# A nanobody interface with a Paracoccaceae host attachment protein

The starting design is a 113-residue nanobody that rests all three CDR loops, and part of its framework, against a host attachment protein from Paracoccaceae.

Target, possibly one domain of the protein: MVREGMKTRRNMILVAAERDLRLLVADGSDEPIKELRHVRAADLDRAASDGLRLGRFPKLIADFVESEWRKGGYDRLTLVAGAQMLRDMRQELPDRLRDRIAAVLDREMIDRPLRDIAGQLRAVHAI

Starting nanobody: DVQLQASGGGSVQAGGSLRLSCVASQNSISDAILGWYRQVPGSQRERVALILFSRLYYAGSVEGRFTISRDNAKNSIYLQMNNLKPEDSAVYYCRAYYNGAYWGQGTQVTVSS

Predicted starting complex, target first:
Amino acid sequence: MVREGMKTRRNMILVAAERDLRLLVADGSDEPIKELRHVRAADLDRAASDGLRLGRFPKLIADFVESEWRKGGYDRLTLVAGAQMLRDMRQELPDRLRDRIAAVLDREMIDRPLRDIAGQLRAVHAI
Amino acid sequence: DVQLQASGGGSVQAGGSLRLSCVASQNSISDAILGWYRQVPGSQRERVALILFSRLYYAGSVEGRFTISRDNAKNSIYLQMNNLKPEDSAVYYCRAYYNGAYWGQGTQVTVSS
């Protein structure tokens, strides 16, 4: 599950905006980051039009993080979002996951290509 | 751009079980918001269950009896319906939200007393 060696550790990376979320992973391979999931604001809006009540988005993110973390293979968590969303996500995360936050990038990057996100994360030594 | 094919409906006595399946094509559903709706003639479609990532939502009338699940490898979602009641009789539709909103064809569920 977790690869051993020079840099084979899985970093769970969440890039969030007000109603949009990308789940990325860095595992030390030749690809700096890979995108595993993307929940788009427009799809959430369409579901809301049909009467879906999701509750607060930071709570949805926190529940998602906990569920994905339980699948195993991650040793740290990196958050990328604007300041208010970072605050909200930290508040909603359970203590044991909050303790695993190894890096935070206070920047709106939801619409950026993976290469740009990887570059910024590398610049702050998160990957 | 997602096409959905629902199946697994049928007739069953009250207290019985059925499992509905919905297979998606054209696109992977791993990122989609997916759900099941049902409709009785003369009424609006009612949301029964929905899945977003690992988070599950149920209508109060089915909570504890129905389970939605997803199998990304088969590009499919399911609805396990236990302890069925006559009021569960309806046409069931799968729904996907993925760069748009899409309906599957309905599958009839009939629960007799």
């Amino acid at each position: 599950m977790v690869r051993e060696g020079m840099k084979t550790r899985r970093n769970m990376i969440l890039v969030a905006a007000e109603r949009d979320l990308r789940l990325l992973v860095a595992d030390g391979s030749d690809e700096p980051i890979k995108e595993l999931r993307h929940v788009r604001a427009a799809d959430l809006d369409r579901a809301a039009s049909d009467g879906l009540r999701l509750g607060r988005f930071p709570k949805l993110i926190a529940d998602f993080v906990e569920s994905e973390w339980r699948k195993g293979g991650y040793d740290r968590l990196t958050l990328v979002a604007g300041a208010q969303m970072l605050r909200d996500m930290r508040q909603e995360l359970p203590d044991r996951l909050r303790d695993r936050i190894a890096a935070v990038l206070d920047r709106e990057m939801i619409d950026r290509p993976l290469r740009d996100i990887a570059g910024q994360l590398r610049a702050v030594h998160a990957i | 751009d997602v096409q959905l094919q629902a199946s697994g409906g049928g007739s069953v006595q009250a207290g019985g079980s059925l499992r509905l399946s919905c297979v998606a094509s054209q696109n992977s559903i791993s990122d989609a918001i997916l759900g099941w709706y049902r409709q009785v003639p003369g009424s609006q479609r009612e949301r029964v269950a929905l899945i977003l990532f690992s988070r599950l939502y149920y209508a109060g009338s089915v909570e504890g009896r129905f389970t939605i699940s997803r199998d990304n490898a088969k590009n499919s979602i399911y609805l396990q319906m236990n302890n069925l009641k006559p009021e569960d009789s309806a046409v069931y539709y799968c729904r996907a939200y993925y760069n748009g909103a899409y309906w599957g064809q309905g599958t009839q569920v009939t629960v007799s007393s």

Numbering runs sequentially along each chain, without an antibody scheme, and residues are the nanobody's unless marked as the target's. CDR1 meets target R37, D43 and L44, CDR2 covers a patch including target L52, L54, L60 and F64, and CDR3 lies along the stretch from target R40 to D50. Framework R47 hydrogen-bonds to the backbone of target D50 and G51.

Every structure and outcome here comes from computational prediction, not from an experiment. Each design mutates the best one so far, called the template.

## CDR2 and the interface margins

L52 nestles against target L44, L54 and L60, while S54 grazes target D63, F64 and S67. What does L52K+S54F do?

Predicted binding is greatly reduced, and the nanobody cannot be placed reliably. Burying a lysine among leucines is a plausible cause, though the bulky F54 may contribute.

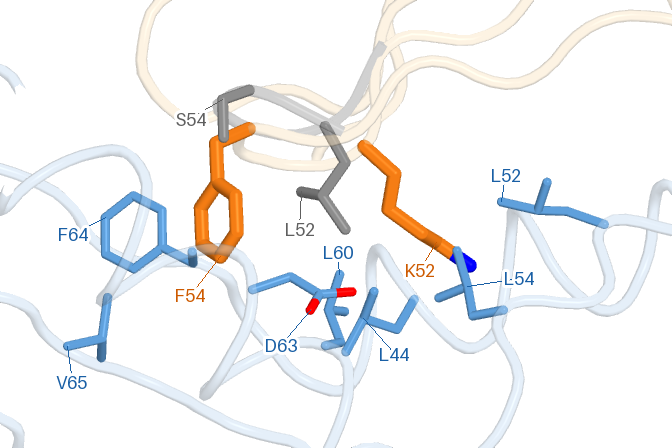
L52K+S54F is laid onto the template's pose near target L44, L54, L60 and F64, with old side chains gray, new ones orange and target residues blue. In every panel, a dashed line is a polar contact in that particular model; only those that persist from model to model count as bonds in the text.

R55 leans on target L60 and forms a salt bridge with target D63; G100 brushes target D43 and R46. How does R55W+G100M fare?

It is expected to be a much weaker binder, with an uncertain pose. Tryptophan cannot form the salt bridge, but this pair leaves the two mutations' effects unseparated.

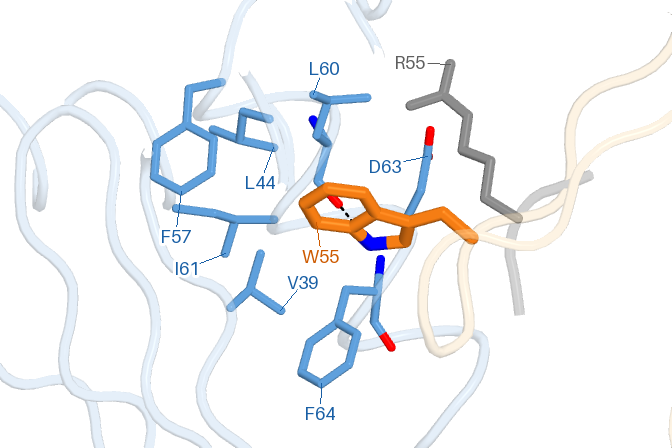
R55W is shown with target L60, D63 and F64.

S28, in CDR1, makes no lasting contact with the target. What follows from S28D?

Predicted binding is essentially unchanged. The aspartate finds no steady partner either, and the mutation is not kept.

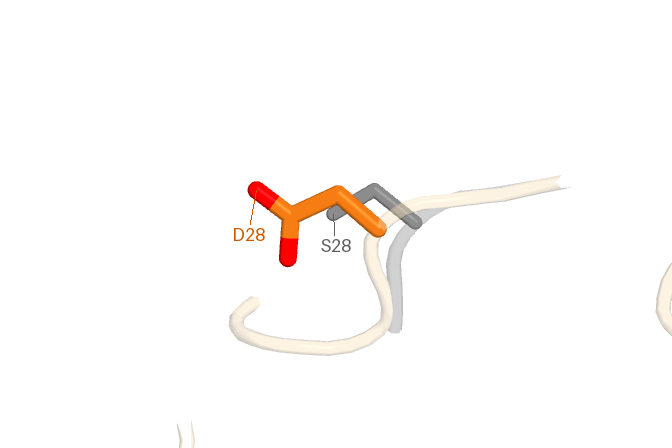
S28D is shown with no target residue near enough to draw.

What happens when R55, the partner of target L60 and D63, is mutated alone, as R55Q?

The design is predicted to bind far more weakly, and no dependable pose emerges. Glutamine is polar but shorter and neutral, which suggests that arginine's charge, reach or both matter here.

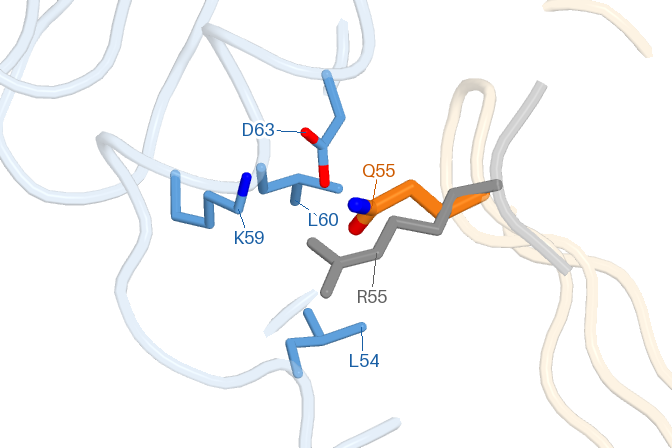
R55Q is laid onto the template's pose beside target L54, K59, L60 and D63.

## CDR3 and CDR2

Y97 lies against target D43, R46, A47 and D50, hydrogen-bonding to the last. What is the effect of Y97W?

Predicted binding is weaker, and the placement is too uncertain to give contacts. Tryptophan lacks the hydroxyl, and its larger ring may fit this surface poorly.

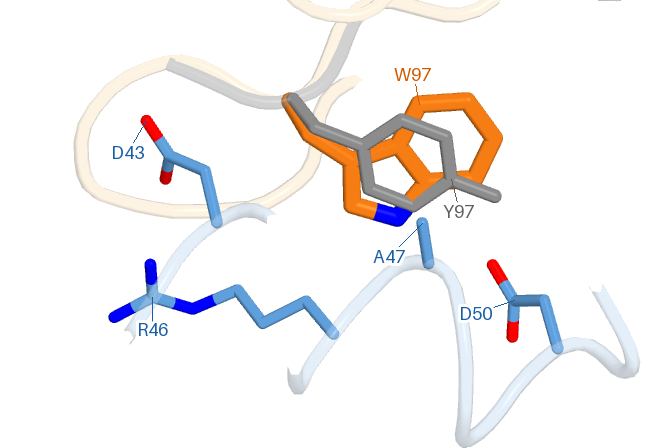
Y97W is laid onto the template's pose by target D43, R46, A47 and D50.

Y57 contacts target L52, and Y98 skims target R40 and D43. How does Y57N+Y98L compare?

Predicted binding is improved, and this design replaces the start as the template. N57 still meets target L52 and adds a hydrogen bond to the backbone of target R53, while L98 only brushes target D43. Y37 and R55 gain bonds to the backbone of target D50 and L54, respectively, as R47 loses its bond to target D50 and its contact with target L52. A small amide may suit the exposed backbone of this loop, but neither mutation is tested alone.

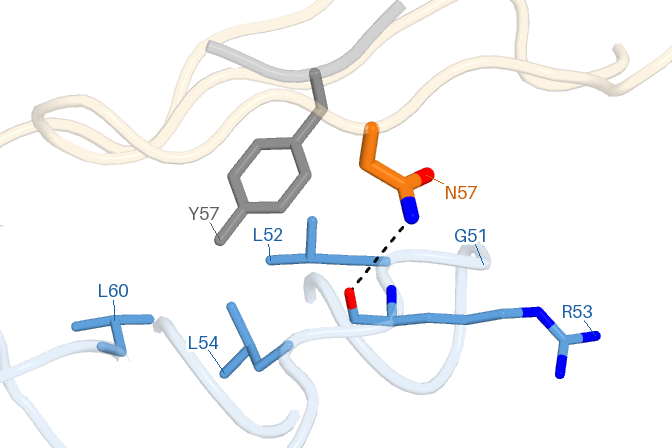
Y57N is shown beside target G51, L52, R53 and L54.

F53 sits against target L21, V39 and F64, and R55 now engages target L54, L60 and D63. What comes of F53P+R55L?

Predicted binding is much weaker, with no trustworthy pose. Proline removes the aromatic ring and may distort CDR2, while leucine, like tryptophan and glutamine before it, cannot pair with target D63. Either could be responsible.

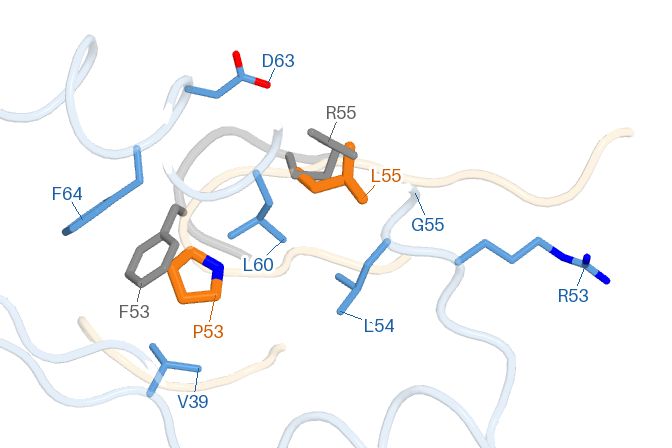
F53P+R55L is laid onto the template's pose near target V39, L54, L60, D63 and F64.

## CDR1 and its CDR2 neighbors

S28 still has no steady partner. What does S28D do on this template?

Predicted binding is reduced. D28 makes no lasting contact; elsewhere, nanobody L52 reaches target L52, while Y37 and R47 lose their bonds to the backbone of target D50 and G51. Nothing at the mutated site explains the result.

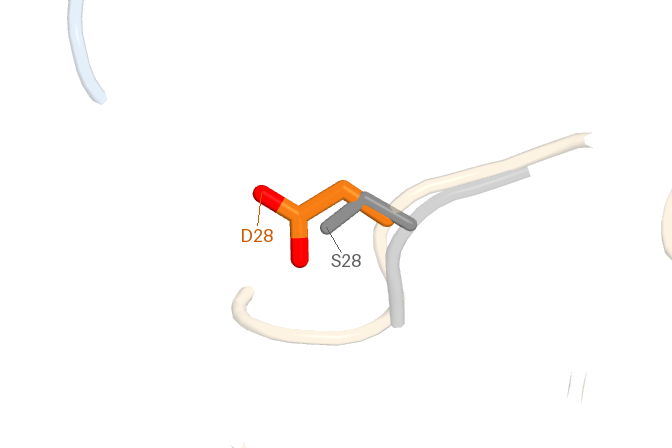
S28D appears without any target residue in drawing range.

D31 rests against target R37 and H38. How does D31I fare?

This design is predicted to bind more weakly. I31 only grazes target R37, and contacts around target D50 rearrange, with R47 replacing Y37 as its backbone partner. An acidic side chain probably suits the target's arginine better than a hydrophobic one.

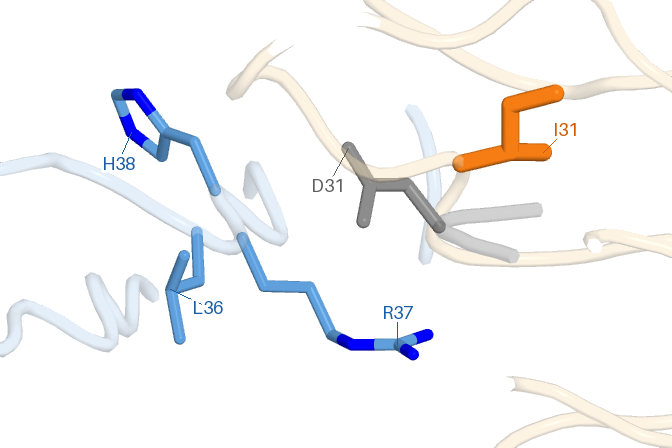
D31I is shown next to target L36, R37 and H38.

L50 presses against target L52. What results from L50N?

Predicted binding is sharply reduced, and the pose becomes unreliable. Asparagine is close to leucine in size, so the likely cost is polarity at a hydrophobic contact.

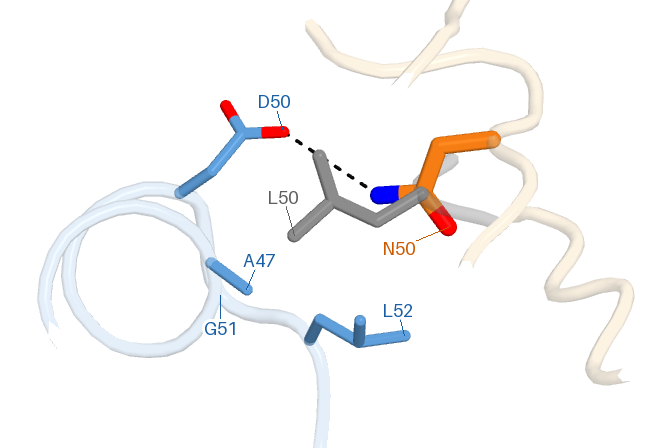
L50N is shown with target A47, D50, G51 and L52.

I33 fits against target D43, L44 and A47. What does I33T change?

A far weaker binder is expected, with no well-defined placement. Threonine keeps the branching but is smaller and more polar, so it probably covers this surface less well.

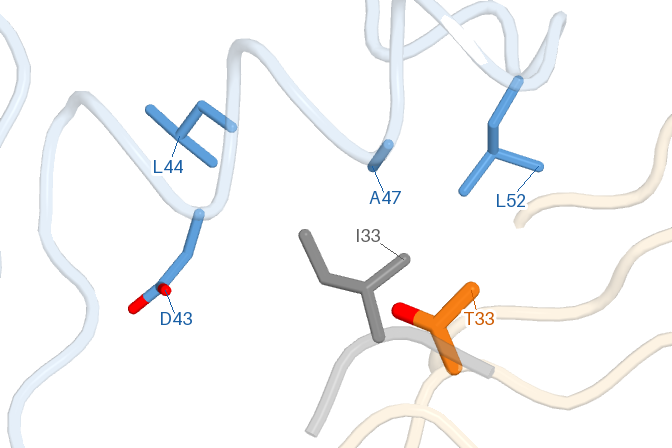
I33T is shown among target D43, L44, A47 and L52.

With D31 meeting target R37 and H38, and F53 meeting target L21, V39 and F64, how does D31Y+F53Y compare?

It is predicted to bind much more weakly. Y31 contacts target L23, R37 and E68, hydrogen-bonding to the last, and Y53 lies by target D63, F64 and S67. However, Y37 and R47 lose their bonds to target D50 and G51. Accommodating the tyrosines may cost more than their new contacts provide, though their separate shares are unknown.

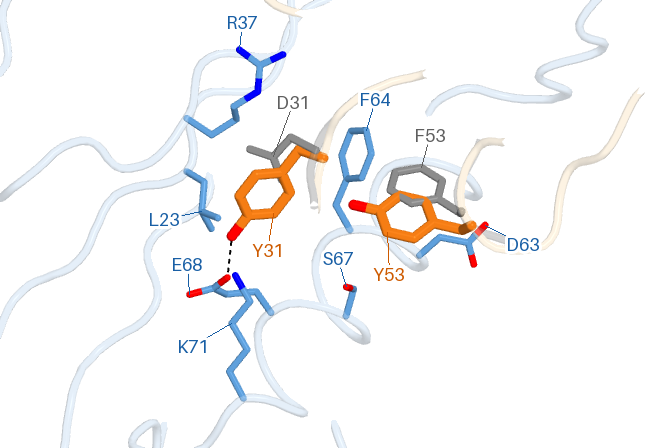
D31Y+F53Y is shown with the template laid onto the new pose, near target L23, R37, F64 and E68.

## Along the target helix from K59 to K71

In this template, L52 contacts target V39, L54 and L60. What happens with L52M?

Predicted binding is weaker. M52 keeps target L54 and L60 and trades target V39 for target L52, while the Y37 and R47 bonds to target D50 and G51 disappear. Flexible methionine may brace this patch less firmly.

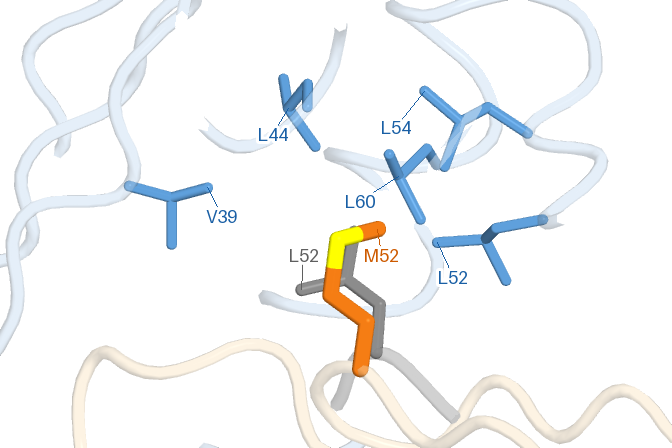
L52M is shown amid target V39, L52, L54 and L60.

S54 makes only glancing contact with target D63 and S67. What is the effect of S54A?

The design is expected to be a weaker binder. A54 just brushes target S67, the same two framework bonds are lost, and L52 leaves target V39. The hydroxyl may help position CDR2, but such light contacts explain little.

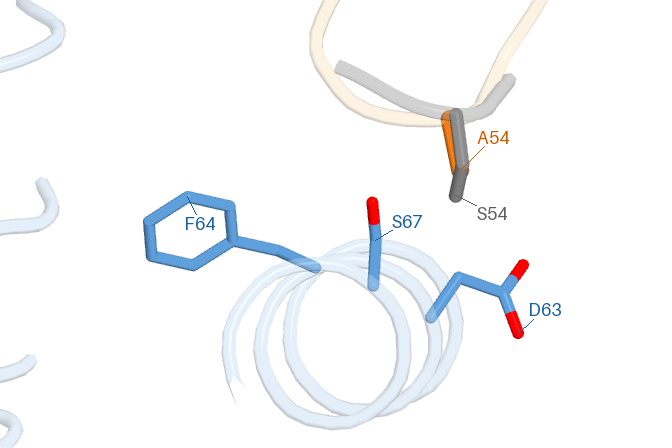
S54A is shown beside target D63, F64 and S67.

Where L52 meets target V39, L54 and L60, what does L52F do?

Predicted binding is stronger, making this the new template. The pose shifts, and F52 spans target L52, L54, L60 and F64. D31 gains contact with target F64 and L50 with target D50, where R47 takes over the backbone bond from Y37; I33 leaves target D43 and L44. A broad, rigid ring probably fills this hydrophobic patch better than leucine or methionine.

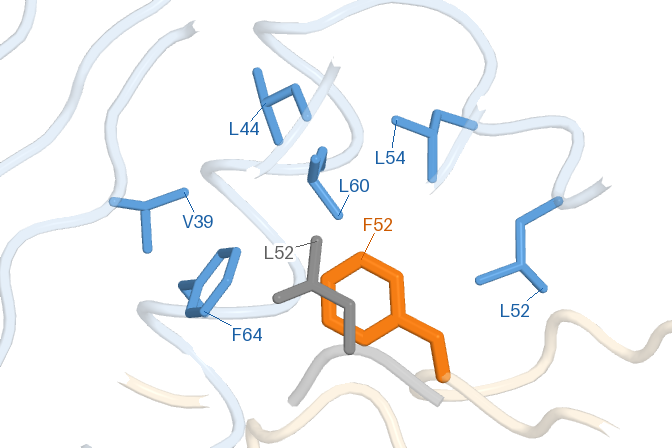
L52F is shown with target L52, L54, L60 and F64.

S28 now just reaches target K71. How does S28D fare here?

The design is predicted to bind more tightly, and the mutation is kept. D28 settles against target K71, plausibly helped by opposite charges, although no salt bridge is seen. The shifted pose seems to supply a partner that was out of reach on the earlier templates.

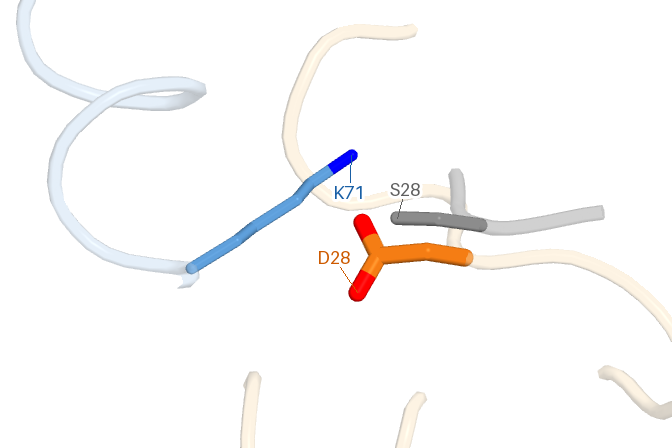
S28D is shown next to target K71.

## The interface as a whole

The best design carries S28D+L52F+Y57N+Y98L. Its predicted binding is far stronger than the start's, and its interface is modelled with confidence.

Final nanobody: DVQLQASGGGSVQAGGSLRLSCVASQNDISDAILGWYRQVPGSQRERVALIFFSRLNYAGSVEGRFTISRDNAKNSIYLQMNNLKPEDSAVYYCRAYLNGAYWGQGTQVTVSS

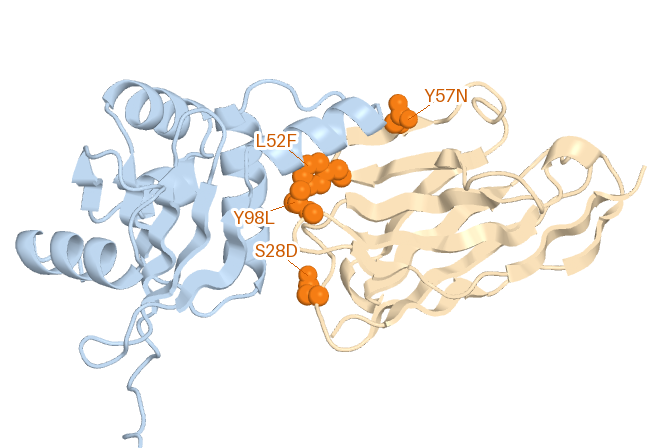
The final complex shows the target in pale blue and the nanobody in pale orange, with side chains that differ from the start as orange spheres.

The predictions favor a hydrophobic center: F52 over target L52, L54, L60 and F64, F53 along the target helix, and I33 and L50 flanking target L52. L98 also reaches target V39 and F64 in the final pose.

Around that center, they favor matched polar groups. R55 forms a salt bridge with target D63, as D31 does with target R37. Y97 and R47 hydrogen-bond to target D50, and N57 now bonds to the backbone of target G51. An aspartate at position 28 helps only when target K71 is within reach.

They disfavor neutral replacements for R55, polar side chains at 33 or 50, isoleucine at 31, methionine at 52, alanine at 54 and tryptophan at 97. Lysine at 52 also looks unsuitable, though it is tested only in a pair.